Reading mutations in an antibody Fv against a Fido domain-containing protein

The target is a Fido domain-containing protein from Actinomycetes: MIEYLTVEDLLALAEDLRVPKIRDLGLLDSAAHRPQVSLMGQDAYPTLHEKAAVLLESVVRNHPLIDGNKRLSWMATFVFYGLNGHDLDAPEDDAYDLVIAMSTGSRTYQDASVELARWAKPLG

The starting Fv, numbered sequentially along each chain, is: VH: QVQLQESGPGLVKPSQTLSLTCSFSGFSISDRYQNFGWIRQPSGKGLEWLAHIEVDDYKEYNPSLKSRLTISKDTSKNQVSLKITSVTAADTAVYFCAHKYDDRTAYAYWGQGTLVTVSS VL: DIQMTQSTSSLSASVGDRVTITCRASQSIDGYLNWYQQKPGKAVKLLIYSTDELQSGVPSRFSGSGSGTDYTLTISSLQQEDFATYFCQQSYSIDRTFGQGTKLEIK

Predicted starting complex, target first:
Amino acid sequence: MIEYLTVEDLLALAEDLRVPKIRDLGLLDSAAHRPQVSLMGQDAYPTLHEKAAVLLESVVRNHPLIDGNKRLSWMATFVFYGLNGHDLDAPEDDAYDLVIAMSTGSRTYQDASVELARWAKPLG
Amino acid sequence: QVQLQESGPGLVKPSQTLSLTCSFSGFSISDRYQNFGWIRQPSGKGLEWLAHIEVDDYKEYNPSLKSRLTISKDTSKNQVSLKITSVTAADTAVYFCAHKYDDRTAYAYWGQGTLVTVSS
Amino acid sequence: DIQMTQSTSSLSASVGDRVTITCRASQSIDGYLNWYQQKPGKAVKLLIYSTDELQSGVPSRFSGSGSGTDYTLTISSLQQEDFATYFCQQSYSIDRTFGQGTKLEIK
């Protein structure tokens, strides 16, 4: 069973990053919920990696924070994998490039899920 | 050596559009982790933050001026630009471009500034 | 809109003095307070970010402190090159407002 981040979890991560005033709590809540969205009785994002990718995409593109949305998007993704028994082992510059590509829309969440899958390593 | 240099028209007539350019040497504005902004200072007065642009082209504007401001980048020329429409005498100021890293909110490196006077 | 007030617009001091410059925000800014130095004919220089983090290359005689709405910049032993105007800036809210400045002059 997949463990999901709540809006309260994202708020706690934002506090750990010491980000400025939150712009829109509803946009943050929307980002937290997206990975578990169901469409016509089916999981809209069925794989762990697709769920991680849409979490990342929603945080960075929804702009729920005044600043630090890119850092939160990566931290949330990292913690999401940790909750689900994976380490996310990405080179720092490659992780940045993925976050930028997701924020501009130059990569789809499906493309991002493939890249995240390459970096995700089972714990233990 | 990293340097930022503002360029502007010096004199602009009221109601016209003010265009400013910041040129960078010693690094590329498309390098990772780079964010840029514009700040102005009217004569004998304090500093006023105007706009901010990030590597991914995300833009933020001072809310009180947002309707008149446009910030942009030209990576082929290694330049960041600001336009201010419908200028008045209140827009007379020294204009600074500045740089910050994306992991902090403070502008670490500033240009020398360029004076723009709005006068008929 | 968050207003930043530097209650002293001008301050006179002598080389070697300990100087404190204050800045007050109209609401809590959670430590998102930066200090800048401006001298005529020179680029503005970042001194302190996030209340108390010293920017690379800034002398250790500069320090910052504060919380909530009240913040200070301290120069422990004033040097000749420190006579300048000092601005605080909040970077907590989207408007990113500056104080009006405190000019530090030779006594």
């Amino acid at each position: 069973m997949i463990e999901y981040l709540t809006v309260e979890d994202l708020l706690a991560l934002a506090e750990d990053l010491r980000v400025p005033k939150i712009r829109d709590l509803g946009l943050l809540d929307s980002a937290a919920h997206r990975p578990q969205v169901s469409l016509m009785g089916q999981d809209a994002y069925p794989t762990l990696h697709e769920k991680a990718a849409v979490l990342l995409e929603s945080v960075v593109r929804n702009h729920p924070l005044i600043d630090g949305n890119k850092r939160l998007s990566w931290m949330a993704t990292f913690v999401f994998y940790g909750l689900n028994g994976h380490d996310l082992d990405a080179p720092e510059d490659d992780a940045y490039d993925l976050v930028i590509a997701m924020s501009t829309g130059s990569r789809t969440y499906q493309d991002a899920s493939v890249e995240l899958a390459r970096w995700a390593k089972p714990l233990g | 050596q990293v340097q930022l240099q503002e360029s502007g028209p010096g004199l602009v007539k009221p109601s016209q559009t003010l265009s400013l350019t910041c040129s960078f040497s010693g690094f590329s504005i498309s390098d990772r982790y780079q964010n840029f902004g514009w700040i102005r200072q009217p004569s004998g007065k304090g500093l006023e933050w105007l706009a901010h642009i990030e590597v991914d082209d995300y833009k933020e504007y001072n809310p009180s001026l947002k309707s008149r401001l446009t910030i942009s980048k030209d990576t082929s020329k290694n330049q960041v630009s600001l336009k201010i429409t419908s200028v008045t005498a209140a827009d007379t100021a020294v204009y600074f471009c500045a740089h910050k890293y994306d992991d902090r909110t403070a502008y670490a490196y500033w240009g020398q500034g360029t004076l723009v006077t709005v006068s008929s | 809109d968050i207003q930043m007030t530097q209650s002293t617009s001008s301050l006179s001091a002598s080389v070697g003095d300990r100087v404190t410059i204050t800045c007050r925000a109209s609401q809590s800014i959670d430590g998102y307070l930066n200090w800048y130095q401006q001298k005529p004919g020179k680029a503005v220089k970042l001194l302190i970010y996030s209340t108390d983090e010293l920017q690379s290359g800034v002398p250790s005689r500069f320090s910052g402190s504060g919380s909530g709405t009240d913040y200070t910049l301290t120069i422990s032993s004033l040097q000749q090159e420190d006579f300048a105007t000092y601005f605080c800036q909040q970077s907590y809210s989207i408007d990113r407002t500056f104080g009006q400045g405190t000019k530090l002059e030779i006594k």

Every structure and binding outcome here is a computer prediction, not a measurement.

What does VL Tyr32Phe do to the starting design? The candidate is predicted to bind much more tightly and becomes the baseline. In CDR-L1, tyrosine lies against target Arg18, Val19 and Pro20 and hydrogen-bonds to the backbone of the first two. Phenylalanine keeps the packing without those bonds, which suggests that the hydroxyl costs more to bury than it repays.

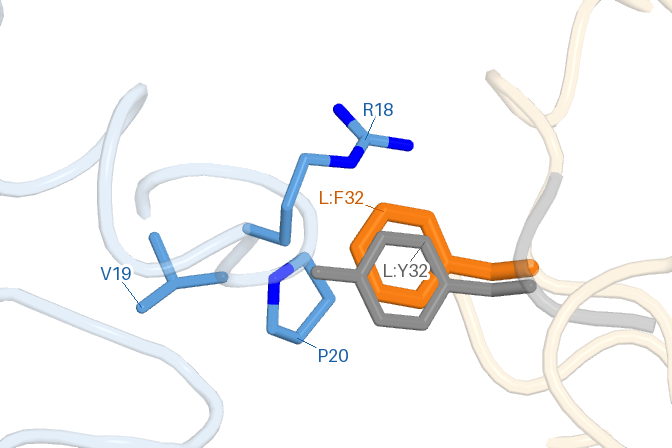
VL Tyr32Phe beside target Arg18, Val19 and Pro20, with the old side chain gray, the new one orange and target residues blue. Throughout, dashed lines are the polar contacts of just the one model drawn; a bond that most other predictions lack is treated as absent in the text.

How does VH Tyr33Phe + VL Tyr92Trp compare? It underperforms badly in silico and is dropped. In CDR-H1, Phe33 keeps its contacts with target Tyr96 but loses the hydrogen bond to target Asp93. In CDR-L3, Trp92 meets target Pro20 and Lys21 as tyrosine does. VH Asp56 also loses its packing against target Ile100. Either mutation could be responsible.

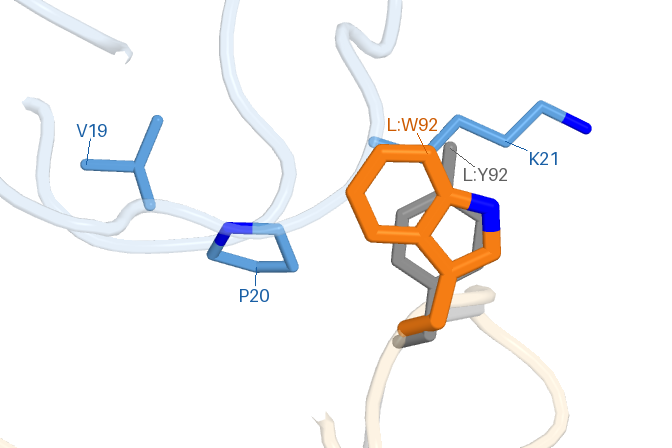
VL Tyr92Trp with target Val19, Pro20 and Lys21.

What about VL Ser91Leu + VL Tyr92Arg, both in CDR-L3? Predicted binding is far weaker, so the baseline stands. Leu91, like serine, only grazes the target. Arg92 gives up the packing against target Pro20 and the backbone hydrogen bond with target Lys21, and brings a positive charge near that lysine. Lost fit and repulsion are plausible causes, though the leucine may contribute.

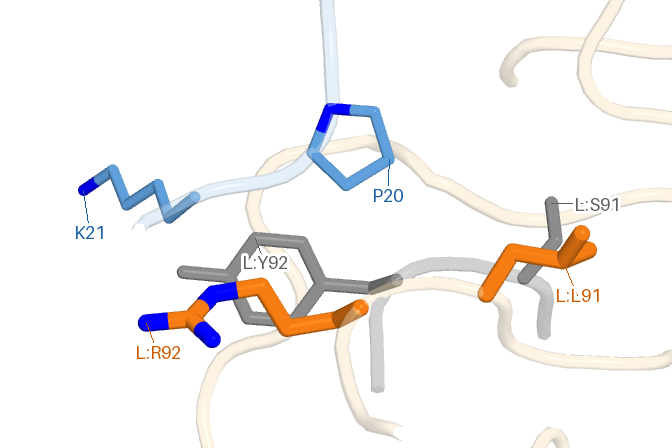
VL Ser91Leu + VL Tyr92Arg with target Pro20 and Lys21.

Does VL Ser93Asp make a difference? It performs about the same in silico and is not kept. Serine at this CDR-L3 position brushes target Lys21 and Ile66, whereas aspartate rests against the lysine and forms a salt bridge. The attraction may only offset the cost of taking water away from both charges.

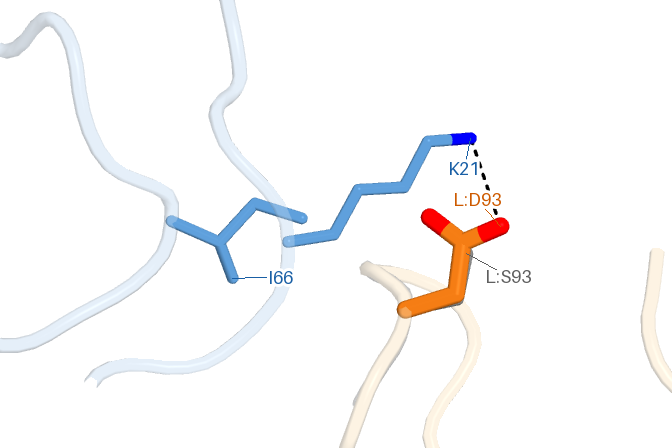
VL Ser93Asp near target Lys21 and Ile66.

And VH Asp102Glu + VL Ser93Asp? This candidate outperforms the baseline in silico, and both mutations are carried forward. In CDR-H3, Asp102 hardly reaches the target, while the longer glutamate lies against target Tyr96 and hydrogen-bonds to it. VL Asp93 again pairs with target Lys21. Since that mutation is neutral alone, the gain probably comes from VH Glu102 or from the combination.

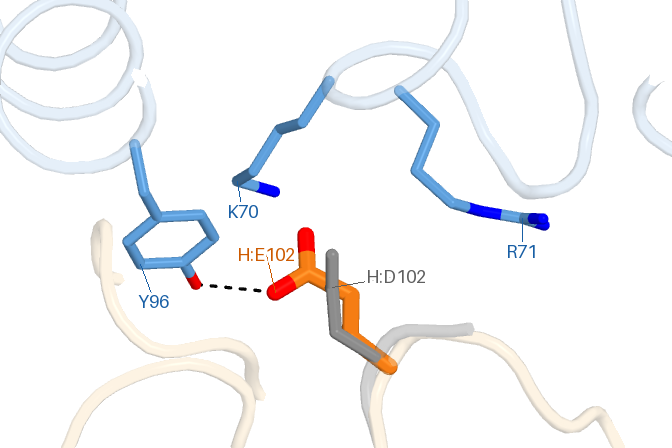
VH Asp102Glu with target Lys70, Arg71 and Tyr96.

What follows from VH Glu60Asp + VH Asp103Leu? Predicted binding is essentially unchanged, and the baseline stays. The shorter acid in CDR-H2 retains the salt bridge to target Arg23, and leucine in CDR-H3 sits against target Arg71 as aspartate does. That second contact may not depend on charge.

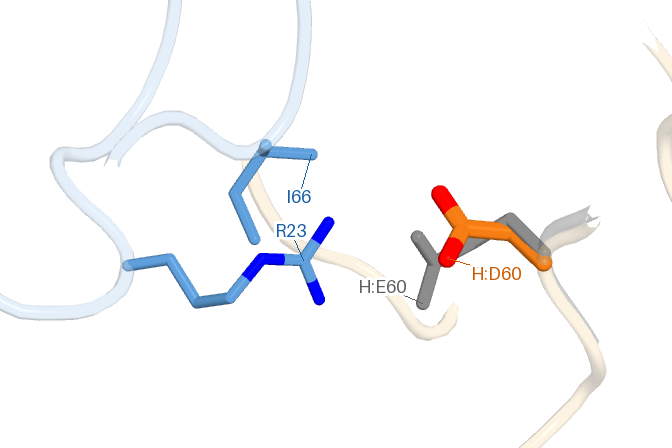
VH Glu60Asp beside target Arg23 and Ile66.

How does VH Glu60Asp + VH Asp103Glu fare? It comes out level in silico and is set aside. Here Asp60 loses the bridge to target Arg23 and merely skims target Ile66. Glu103 stays against target Arg71, and VH Thr105 gains contact with target Pro20. Either the bridge matters little or the other changes compensate.

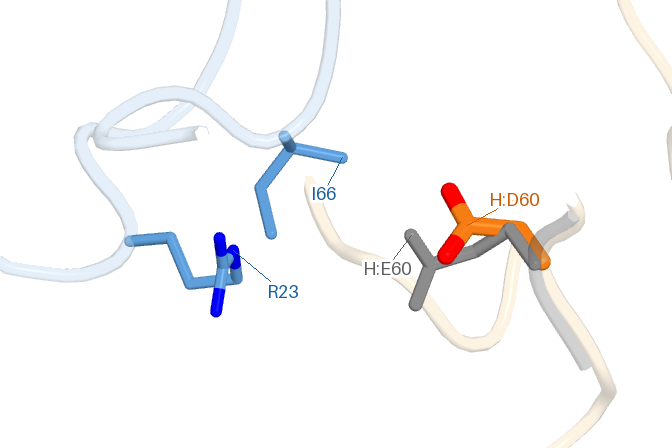
VH Glu60Asp with target Arg23 and Ile66.

What happens with VL Tyr92Asn? It is predicted to bind more weakly, so tyrosine stays. Asparagine keeps the backbone hydrogen bond with target Lys21 and adds a side-chain bond to the same backbone. However, the ring's packing against target Pro20 and Lys21 disappears, as does that of VL Asp93 against the lysine. The polar bond seems a poor trade for a broad contact surface.

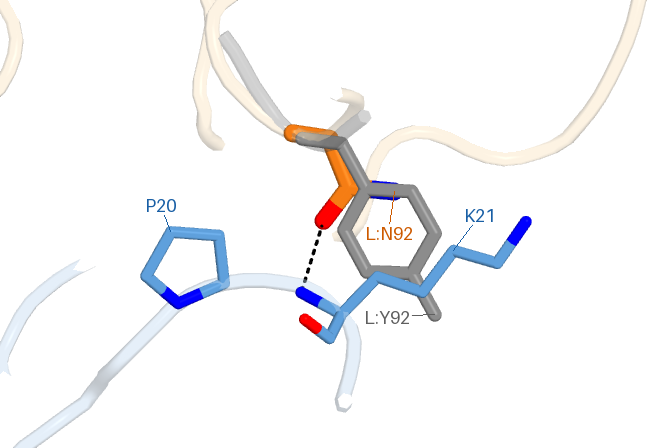
VL Tyr92Asn next to target Pro20 and Lys21.

Where does VL Phe32Tyr + VL Tyr92Phe land? It underperforms in silico and is discarded. Tyr32 regains its hydrogen bonds to the backbone of target Arg18 and Val19, while Phe92 preserves the contacts with target Pro20 and Lys21. The first candidate isolates position 32, making the restored hydroxyl the likelier cause.

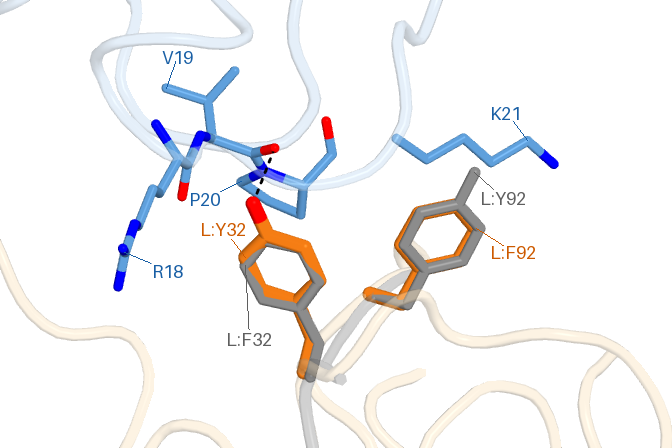
VL Phe32Tyr + VL Tyr92Phe along target Arg18, Val19, Pro20 and Lys21.

Does VH Asp103Tyr + VL Glu53Asp shift the prediction? Computed binding hardly moves, and neither mutation is kept. Tyrosine takes over the contact with target Arg71, while neither acid at position 53 in CDR-L2 makes lasting contact with the target. VH position 103 appears to accept acidic, aliphatic and aromatic side chains alike.

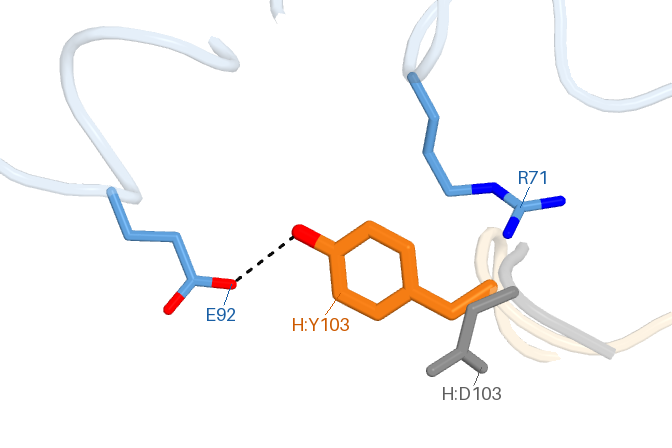
VH Asp103Tyr with target Arg71 and Glu92.

What is the effect of VH Tyr33Lys + VL Asp93Trp? The candidate roughly ties in silico, leaving the baseline in place. Lys33 exchanges the hydrogen bond to target Asp93 for a salt bridge to target Glu92, keeping the packing and backbone bond with target Tyr96. VL Trp93 loses the salt bridge to target Lys21 but lies across that residue and target Ile66. New contacts may balance lost ones.

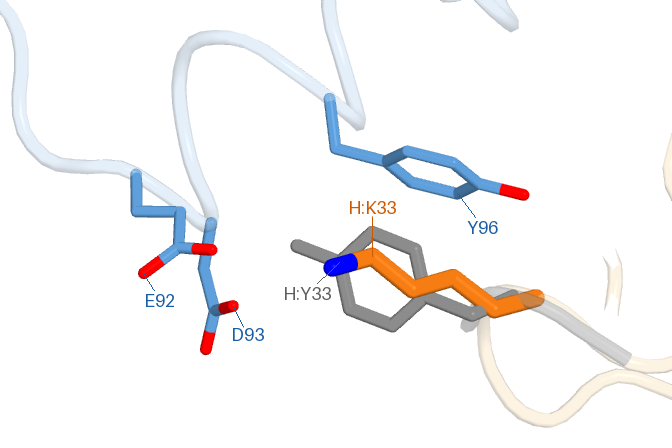
VH Tyr33Lys with target Glu92, Asp93 and Tyr96.

How about VL Ser91Thr + VL Asp93Ser? Binding is predicted to be weaker, and the pair is dropped. Threonine, like serine, scarcely meets target Pro20. Ser93 loses both the packing and the salt bridge with target Lys21. That loss may matter, but serine and aspartate tie in an earlier baseline, so the threonine or the changed background could also be responsible.

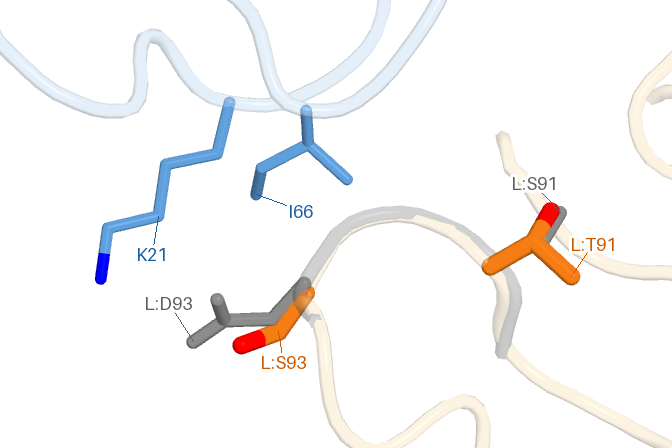
VL Ser91Thr + VL Asp93Ser with target Lys21 and Ile66.

What comes of VH Tyr58Asn? Predicted binding stays about the same, and the mutation is not kept. Tyrosine at this CDR-H2 position hydrogen-bonds to target Arg23 and rests against target His63, whereas asparagine only skims the histidine. Those contacts seem to contribute little overall.

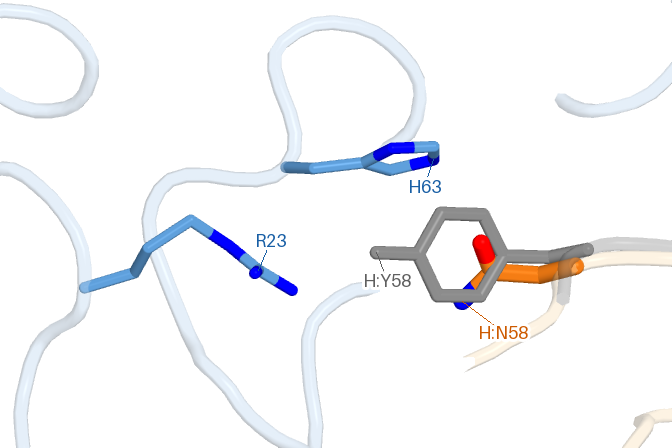
VH Tyr58Asn with target Arg23 and His63.

What does the charge reversal VL Arg96Glu bring? It underperforms by a wide margin in silico, so arginine remains. This CDR-L3 arginine only brushes target Ile66, and glutamate makes no stable contact. The larger changes lie elsewhere: VH Lys100 loses its salt bridge to target Asp67, VH Asp103 its packing with target Arg71, and VL Phe32 its packing with target Val19. A residue with little direct contact can apparently support its neighbours, perhaps through local charge balance.

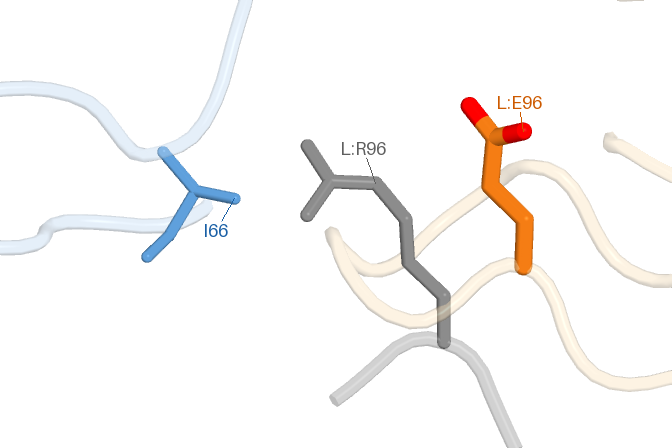
VL Arg96Glu with target Ile66.

How does VH Lys100Arg + VH Arg104Ile, both in CDR-H3, perform? It is predicted to bind more tightly and becomes the baseline. Arg100 keeps the salt bridge to target Asp67. Arg104 only grazes that aspartate, and isoleucine has no persistent target contact. VL Arg96 now also bridges to target Asp67. The positive charges may be better arranged around this acid, though neither mutation can be credited alone.

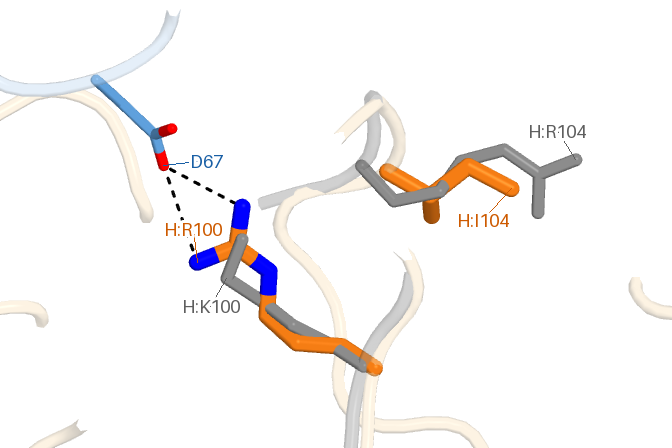
VH Lys100Arg + VH Arg104Ile with target Asp67.

What does VH Tyr33Ala + VL Asp93Ala do? The candidate is predicted to bind far more weakly and is dropped. VH Ala33 keeps the backbone bond with target Tyr96 but loses the packing there and the hydrogen bond to target Asp93. VL Ala93 gives up both contacts with target Lys21, and VL Arg96 loses its bridge to target Asp67. Since lysine and tryptophan are tolerated together at these positions, the alanines probably offer too little in exchange, though their separate effects are unknown.

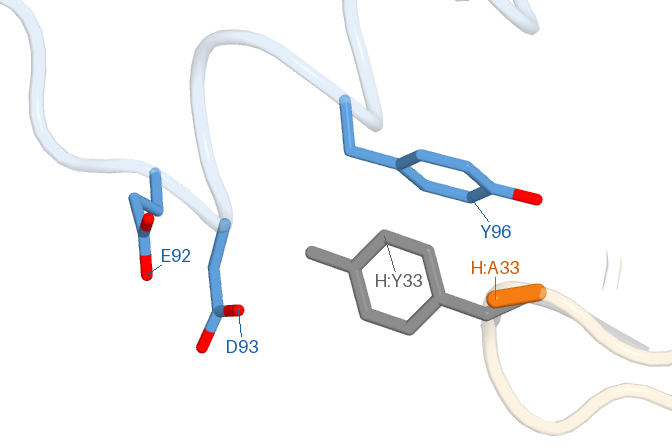
VH Tyr33Ala with target Glu92, Asp93 and Tyr96.

The best design overall carries VH Lys100Arg + VH Asp102Glu + VH Arg104Ile + VL Tyr32Phe + VL Ser93Asp. It is predicted to bind far more tightly than the start, with a confidently modelled interface. Its sequence is: VH: QVQLQESGPGLVKPSQTLSLTCSFSGFSISDRYQNFGWIRQPSGKGLEWLAHIEVDDYKEYNPSLKSRLTISKDTSKNQVSLKITSVTAADTAVYFCAHRYEDITAYAYWGQGTLVTVSS VL: DIQMTQSTSSLSASVGDRVTITCRASQSIDGFLNWYQQKPGKAVKLLIYSTDELQSGVPSRFSGSGSGTDYTLTISSLQQEDFATYFCQQSYDIDRTFGQGTKLEIK

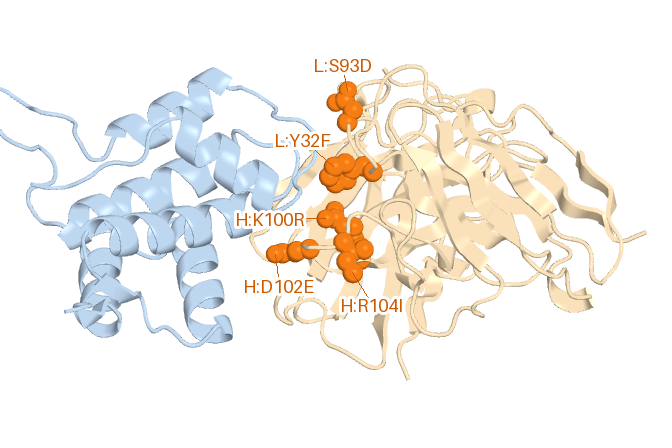
The final complex, with the target pale blue, the binder pale orange and the side chains that differ from the start as orange spheres.

Against the target loop from Arg18 to Lys21, the predictions favor aromatic packing from VL Phe32 and VL Tyr92, with VL Asp93 beside the lysine. At target Tyr96 they favor side chains long enough to make contact, such as VH Tyr33 and VH Glu102, and around target Asp67 they favor the positive charges of VH Arg100 and VL Arg96. VH Arg32 bridges to target Asp93 and Asp97, and VH Glu54 and Asp56 to target Lys70, but no candidate tests these positions. VH positions 58, 60 and 103 appear to tolerate the substitutions tried.

The predictions disfavor tyrosine at VL 32, asparagine at VL 92 and glutamate at VL 96. With less certainty, because the mutations come in pairs, they also disfavor arginine or tryptophan at VL 92, larger residues at VL 91, phenylalanine at VH 33, and alanines at VH 33 and VL 93.